A tryptophan lies among the helices and loops of this binding site, which mixes nonpolar patches with acidic and basic side chains. The target is an AAA family ATPase from Flexivirga, possibly a single domain of it. All structures and binding effects described here are computed, not measured.

Target sequence: MAFILQLVGPPASGKRTIGALVAERTGAALVDNHLINDPVFTALGVNGMGSLHPQALPMAGRVRRIVHEAVLAAPPETSHIFTSWLVDTPEDAAAFEVVRKLAAERGATFHSVWLSCAPAEMGRRLTLPDRAVRNKLRDPSKLDDIVSLGAAPPPADALRLDTTRTSATDTADRIVEWLDGRD

Starting minibinder: DEEFDPDETLEEFFERWKRRFKRQLRHFLEFYLDNEDNGDIDDEEFEEKLDKFKEDFKEEFEEELEEFQ

Predicted structure:
């Protein structure tokens, strides 16, 4: 039976790396959220803009629908992993449910994993590669904005994993074992 | 997306704009902070872009609030 896994976490939670490891071990296709949003945002010139273009999110939504159509057209044995960062808003709750409905429409099982990371470790991971040179220059205000958004509440059937002190490899192993136990 | 409701209350207006801010800020932060290929933005450049984002959003909000009232 094919599955759809939604891997949810804030920046620096390791969700793309963990998703890639799970994909490697299960044969699932990883559909990282940036593959959907970034072509639109890049074409609209977000780097030169203060606020998001009014059409950015509607256009990204149309791309997301096309990607979901591709998921439905994929061979019936293909499993999928989606990554997302969800905040505590009705819009993000609805976005989560869209993926659950996609799994049902495909006849796949649905699973979600919710990653967390302590703010101090998140800040460390978000710094530039040369930490020794730039570490004390990091402004905690960018972390305040991430924290202030508020994480969406995980559903009762989600697996919750703290990645603060756990490697991406160990986290991926835990997810694969959890997926096997549910099927 | 751009919902226009002539019966919208002031409380509903503020709540709609709070949600809009959260959504736009999340996407802004995700684009710059959660994307390994999005260039070599340094902390100072990021802070300047974030400040401009917040300032531009505030100006848009204040303009729409004037029209609402």

The binder lays its first helix across that tryptophan, target Trp85, while its second helix reaches the target's loop around Ser51 and helix around Lys142. Mutations are always in the binder, and the residues they touch are the target's. The starting design is the current lead until a mutant outranks it.

The first mutant has alanine in place of Arg23, aspartate in place of Glu30 and leucine in place of Lys52. Arg23 rests on target Leu57, Lys52 touches Gly50, and Glu30 lies against Trp85 while hydrogen-bonding to Asn33. Computed binding goes down. Ala23 makes no lasting contact, Asp30 keeps Trp85 but bonds to target His34 instead, and Leu52 still meets Gly50. Shorter reach at positions 23 and 30 may be the cost.

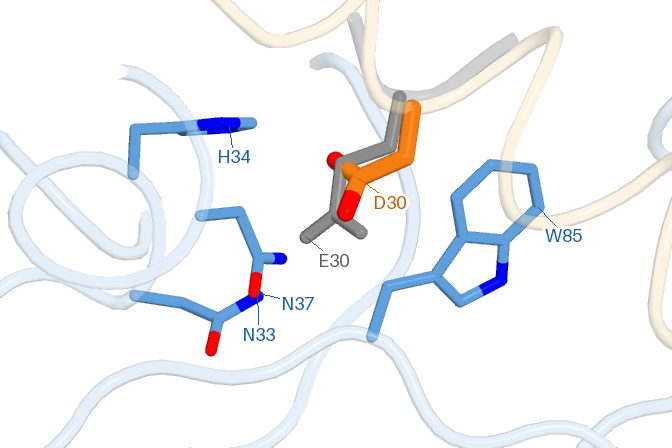
Aspartate (new, orange) in place of Glu30 (old, gray), with target Asn33, His34 and Trp85 in blue. These views use one predicted model apiece and draw its polar contacts as dashes; only those that persist from model to model count as bonds in the text.

Next come tyrosine in place of Phe31, serine in place of Asn35 and tyrosine in place of Glu60. Phe31 touches target Asp38, Phe41 and Val46, Asn35 meets His34 and Asp38, and Glu60 has no steady partner. This is a better predicted binder and becomes the current lead. Tyr31 moves to target Asn47 and Gly48, Ser35 lets go, and Tyr60 settles on Pro54. Aromatic rings stack well on proline, so that added contact plausibly helps.

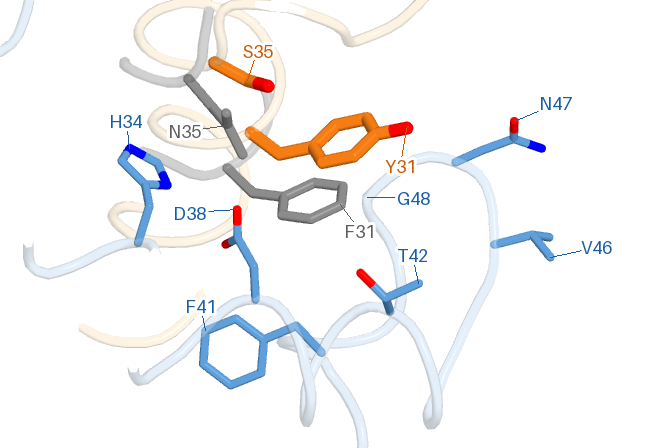
Tyrosine in place of Phe31 and serine in place of Asn35, with target Asp38, Phe41, Asn47 and Gly48.

The third mutant carries aspartate in place of Glu2, phenylalanine in place of Tyr31 and alanine in place of Gly39. Only Tyr31 has steady partners, target Asn47 and Gly48. The result is far inferior by the score, and no reliable binding pose emerges. The lost hydroxyl or a less flexible loop could matter, although the starting design accommodates Phe31.

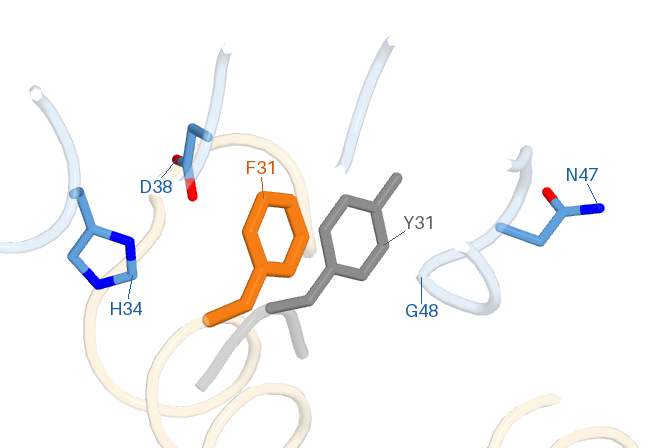
Phenylalanine in place of Tyr31, laid onto the earlier pose beside target Asn47 and Gly48.

Aspartate in place of Glu2 returns, now with glutamate in place of Gly39. Neither original loop residue holds the target. The pair is expected to reduce affinity. Asp2 stays free and Glu39 gains a salt bridge to target Arg134, which does not explain the decline. Hydrogen bonds lost by binder Gln24 and Asp43 may outweigh it.

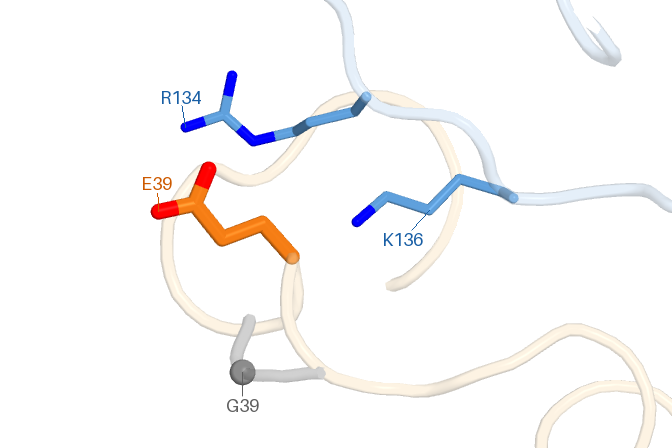
Glutamate in place of Gly39 near target Arg134 and Lys136, with the old binder laid onto the new pose.

Another mutant puts isoleucine in place of Gln24, alanine in place of His27 and glycine in place of Asp40. Gln24 bonds to the backbone of target Ser51 and Leu52, His27 touches Phe41, and Asp40 pairs with Lys136. Computed binding is about unchanged, and the current lead stays. Ile24 touches only Leu57, Ala27 keeps Phe41 and Gly40 loses the salt bridge. A regained hydrogen bond from binder Glu30 to target Asn33 may partly compensate.

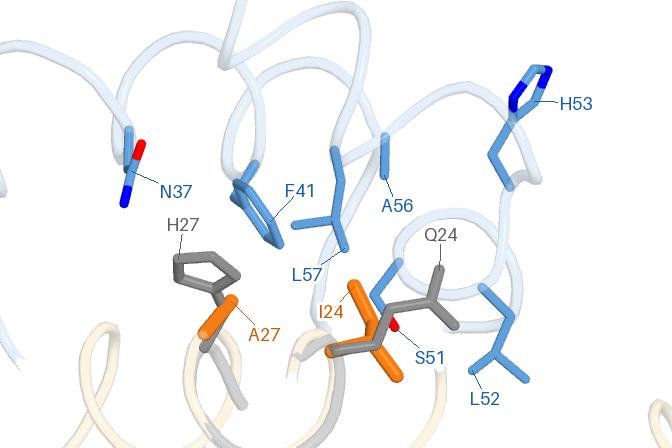
Isoleucine in place of Gln24 and alanine in place of His27, with target Phe41, Ser51, Leu52 and Leu57.

Now consider tryptophan in place of Lys22, aspartate in place of Glu30 and methionine in place of Asp43. Lys22 lies against target Thr89 and Leu149, and Glu30 against Trp85, while Asp43 bonds to the loop around Arg138 and pairs with Lys142. Computed binding falls steeply. The binder cannot be placed with confidence, so the cause is uncertain, but methionine cannot supply aspartate's salt bridge.

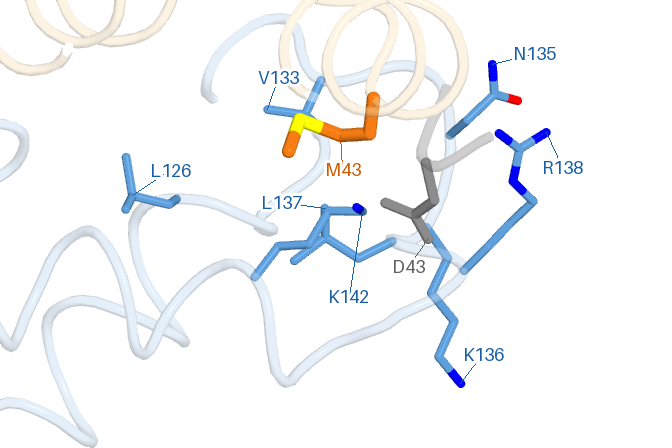
Methionine in place of Asp43, with target Lys136, Arg138 and Lys142.

The seventh mutant has alanine in place of Arg26, leucine in place of Phe28 and leucine in place of Tyr32. Arg26 contacts target Trp85 and Val87 and pairs with Asp92, Phe28 covers Gly48 and Met49, and Tyr32 bonds to the Asn47 backbone. It is superior by the score, and all three mutations carry forward. The pose shifts: Ala26 sits on Trp85, Leu28 finds target Leu52, and Leu32 only grazes Val46 and Asn47. Smaller side chains may let the helix settle more favorably, with binder Arg23 taking over the bridge to Asp92.

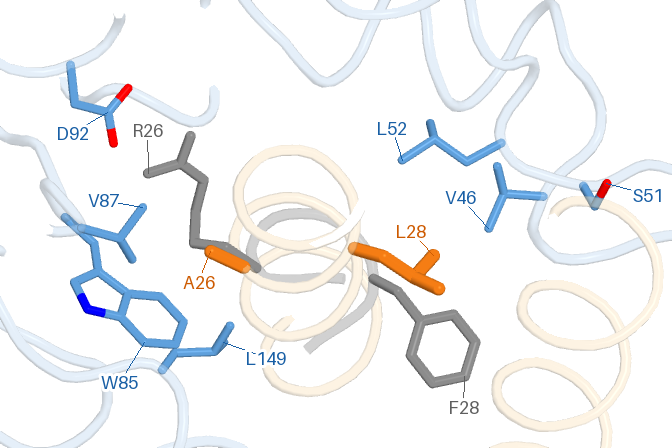
Alanine in place of Arg26 and leucine in place of Phe28, with target Leu52, Trp85 and Asp92.

Lysine in place of Glu30 is then combined with arginine in place of Lys49 and glutamate in place of Asp56. Glu30 now pairs with target Lys15 beside Trp85, Lys49 bonds to the backbone of Asn47 and Gly48, and Asp56 bonds to Ser51. This is a much poorer predicted binder, without a dependable pose. A positive charge facing Lys15 is a reasonable suspect.

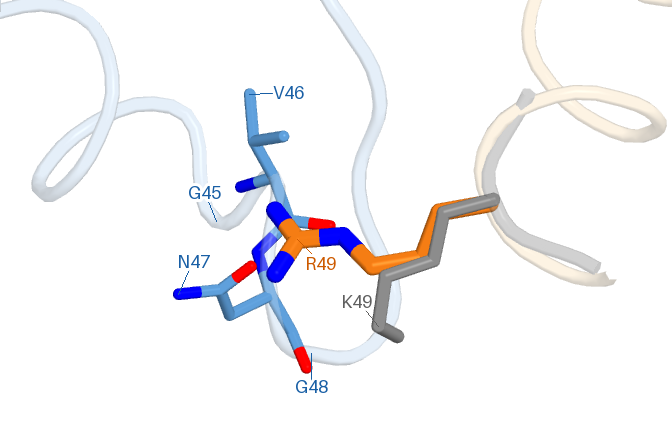
Arginine in place of Lys49, laid onto the earlier pose beside target Asn47 and Gly48.

The ninth mutant brings asparagine in place of Arg23, phenylalanine in place of Ala26 and glutamate in place of Asp34. Arg23 spans target Leu57, Thr89, Glu91 and Asp92, Ala26 touches Trp85, and Asp34 pairs with Arg16. These mutations are expected to reduce affinity greatly. Asn23 holds only Thr89, Glu34 keeps its bridge, and Phe26 extends to target Val87, Leu149 and Ala151. The lost Asp92 bridge may hurt, as may renewed bulk over Trp85.

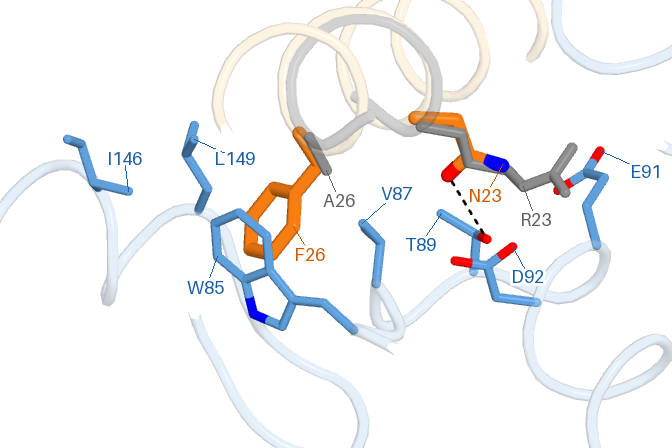
Asparagine in place of Arg23 and phenylalanine in place of Ala26, with target Trp85, Thr89 and Asp92.

Tryptophan in place of Asp1 arrives with phenylalanine in place of His27. Asp1 just brushes target Arg62, while His27 bonds to Asn37 and touches Phe41 and Leu57. The mutant is inferior by the score. Phe27 keeps those neighbors without the hydrogen bond, and Trp1 lands on target Leu57 and Glu91. It may crowd binder Arg23, which loses its packing against Thr89, Glu91 and Asp92.

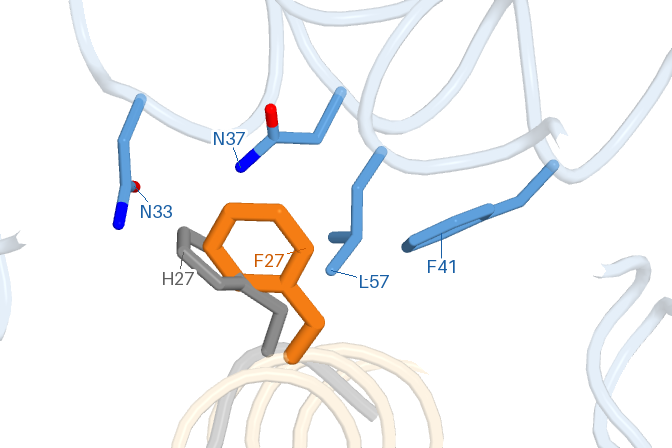
Phenylalanine in place of His27, with target Asn37, Phe41 and Leu57.

The next set is tyrosine in place of Lys22, aspartate in place of Glu36 and glutamate in place of Asp56. Lys22 touches target Leu149, Glu36 bridges Arg138 and Lys142, and Asp56 bonds to Ser51. Computed binding goes down sharply. Tyr22 and Glu56 keep those partners, but Asp36 switches to target Arg16 and the pose moves. Preserving charge may not suffice when reach changes.

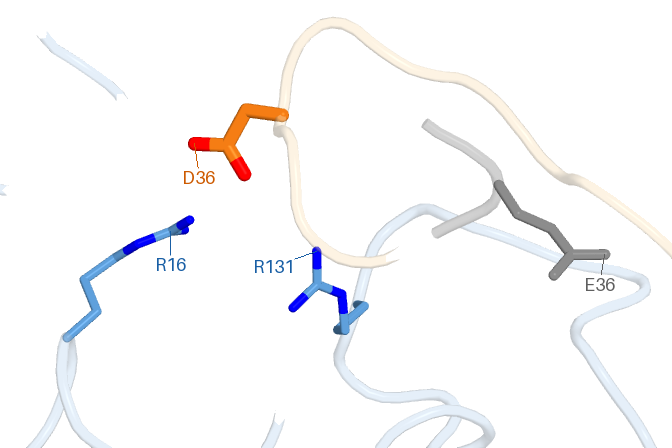
Aspartate in place of Glu36 near target Arg16 and Arg131, with the old binder laid onto the new pose.

The second helix then receives arginine in place of Glu47, alanine in place of Leu50 and tryptophan in place of Tyr60. Glu47 and Leu50 skim target Asp139 and Asp145 respectively, and Tyr60 rests on Pro54. By the score it is roughly a tie, so the current lead stands. Arg47 pairs with Asp139, Ala50 loses contact and Trp60 keeps Pro54. The new bridge may add little because water competes for surface charges.

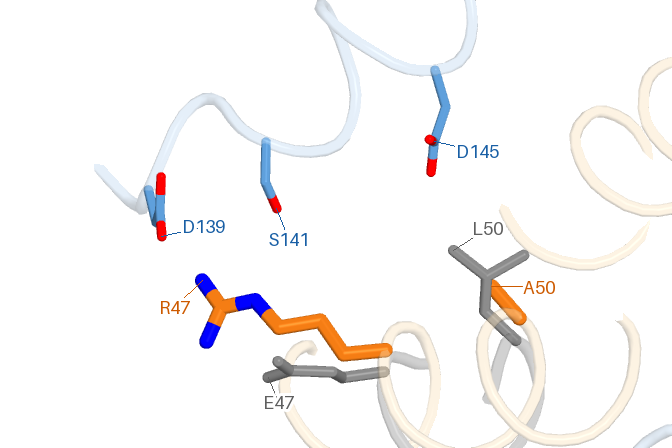
Arginine in place of Glu47 and alanine in place of Leu50, with target Asp139, Ser141 and Asp145.

The thirteenth mutant has histidine in place of Glu30, tyrosine in place of Asp43 and arginine in place of Phe46. The two acids pair with target Lys15 and Lys142 respectively, and Phe46 also leans on Lys142. A far poorer predicted binder results. In a shifted pose, His30 touches target Pro10, Pro11 and Trp85, Tyr43 meets Lys136, and Arg46 has no steady partner. Removing acids and adding a base probably suits this lysine-rich surface badly.

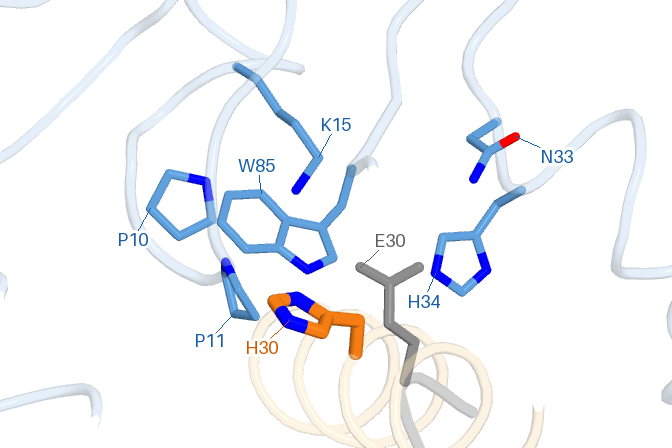
Histidine in place of Glu30, with target Pro10, Pro11, Lys15 and Trp85.

Lysine in place of Arg23 is tried with lysine in place of Glu30 and aspartate in place of Glu36. All three originals form salt bridges: Arg23 to target Asp92, Glu30 to Lys15, and Glu36 to Arg138 and Lys142. Expected affinity is greatly reduced. There is no trustworthy pose to inspect, though repulsion from Lys15 could again contribute.

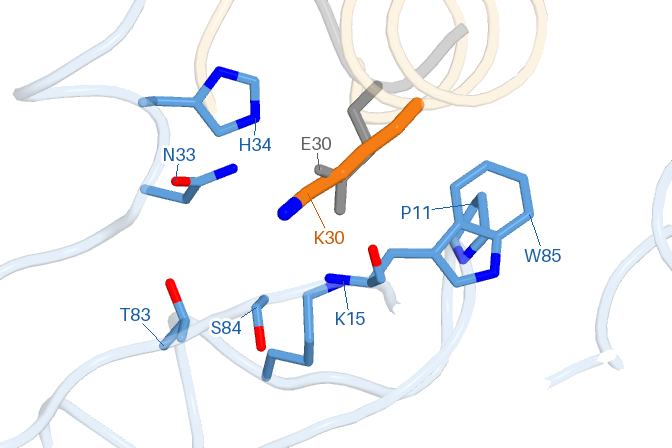
Lysine in place of Glu30, with target Lys15, Asn33 and Trp85.

Leucine in place of Glu3 and glutamine in place of Asp37 alter two residues that lack steady target contacts. Computed binding holds about level, and neither mutation is kept. The new side chains do not engage the target either, which likely explains the indifference.

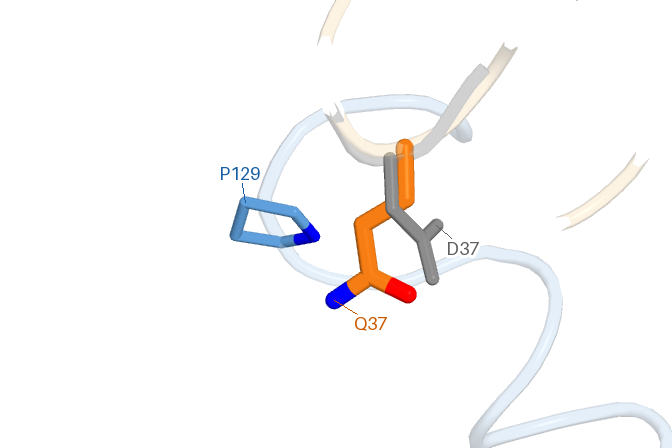
Glutamine in place of Asp37, with target Pro129.

Alanine in place of His27 appears again, alongside isoleucine in place of Leu29. His27 contacts target Asn37, Phe41 and Leu57, and Leu29 touches Trp85 and Asp145. The pair is expected to enhance affinity and joins the current lead. Ala27 retains only Phe41, while Ile29 keeps Trp85 and trades Asp145 for target Ile146. That better nonpolar match may help, though neither mutation is tested alone.

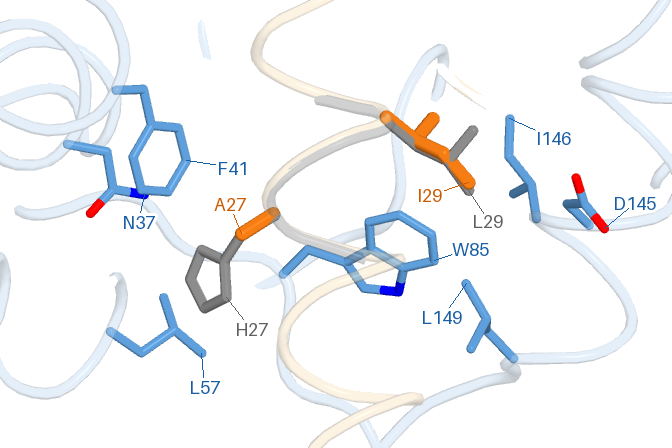
Isoleucine in place of Leu29 and alanine in place of His27, with target Phe41, Trp85 and Ile146.

Another mutant carries methionine in place of Trp17, isoleucine in place of Leu25 and arginine in place of Leu33. Trp17 rests on target Pro54, Leu25 on Leu149, and Leu33 on Pro11 and Leu126. It proves far inferior by the score. Met17 loses Pro54, Ile25 keeps Leu149 and Arg33 retains only Leu126. Lost packing on both prolines may be responsible, along with the broken bridge from binder Asp43 to target Lys142.

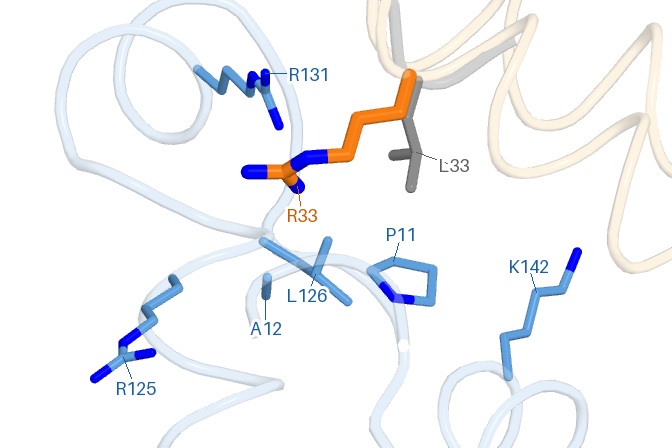
Arginine in place of Leu33, with target Pro11, Leu126, Arg131 and Lys142.

The best design overall is therefore the sixteenth mutant, a far better predicted binder than the start, with a confidently modelled interface. It has acquired Ala26, Ala27, Leu28, Ile29, Tyr31, Leu32, Ser35 and Tyr60.

Final sequence: DEEFDPDETLEEFFERWKRRFKRQLAALIEYLLDSEDNGDIDDEEFEEKLDKFKEDFKEYFEEELEEFQ

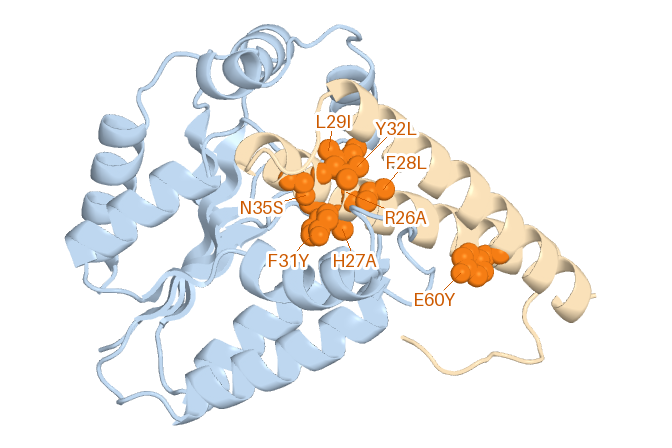
The final complex, with the target pale blue, the binder pale orange and side chains that differ from the start as orange spheres.

Because the mutations come in groups, preferences at single positions remain inferences. The predictions favor a compact nonpolar center on the binder's first helix: Ala26 and Ile29 over target Trp85, Ala27 against Phe41, Leu25 on Leu149, and Leu33 on Pro11 and Leu126. Aromatic rings suit the flanks, with binder Tyr31 against target Phe41 and Val46, and binder Trp17 and Tyr60 on target Pro54.

Around that center, the predictions favor matched charges of suitable length: binder Arg23 for target Asp92, binder Glu30 for target Lys15, and binder Glu36 and Asp43 for target Lys142. Every mutant that replaces one of these four fares worse. Combinations that put a large ring at binder position 22, 26 or 27, or arginine at 33 or 46, are also disfavored, and the most repeated warning is against changing the length or charge of Glu30.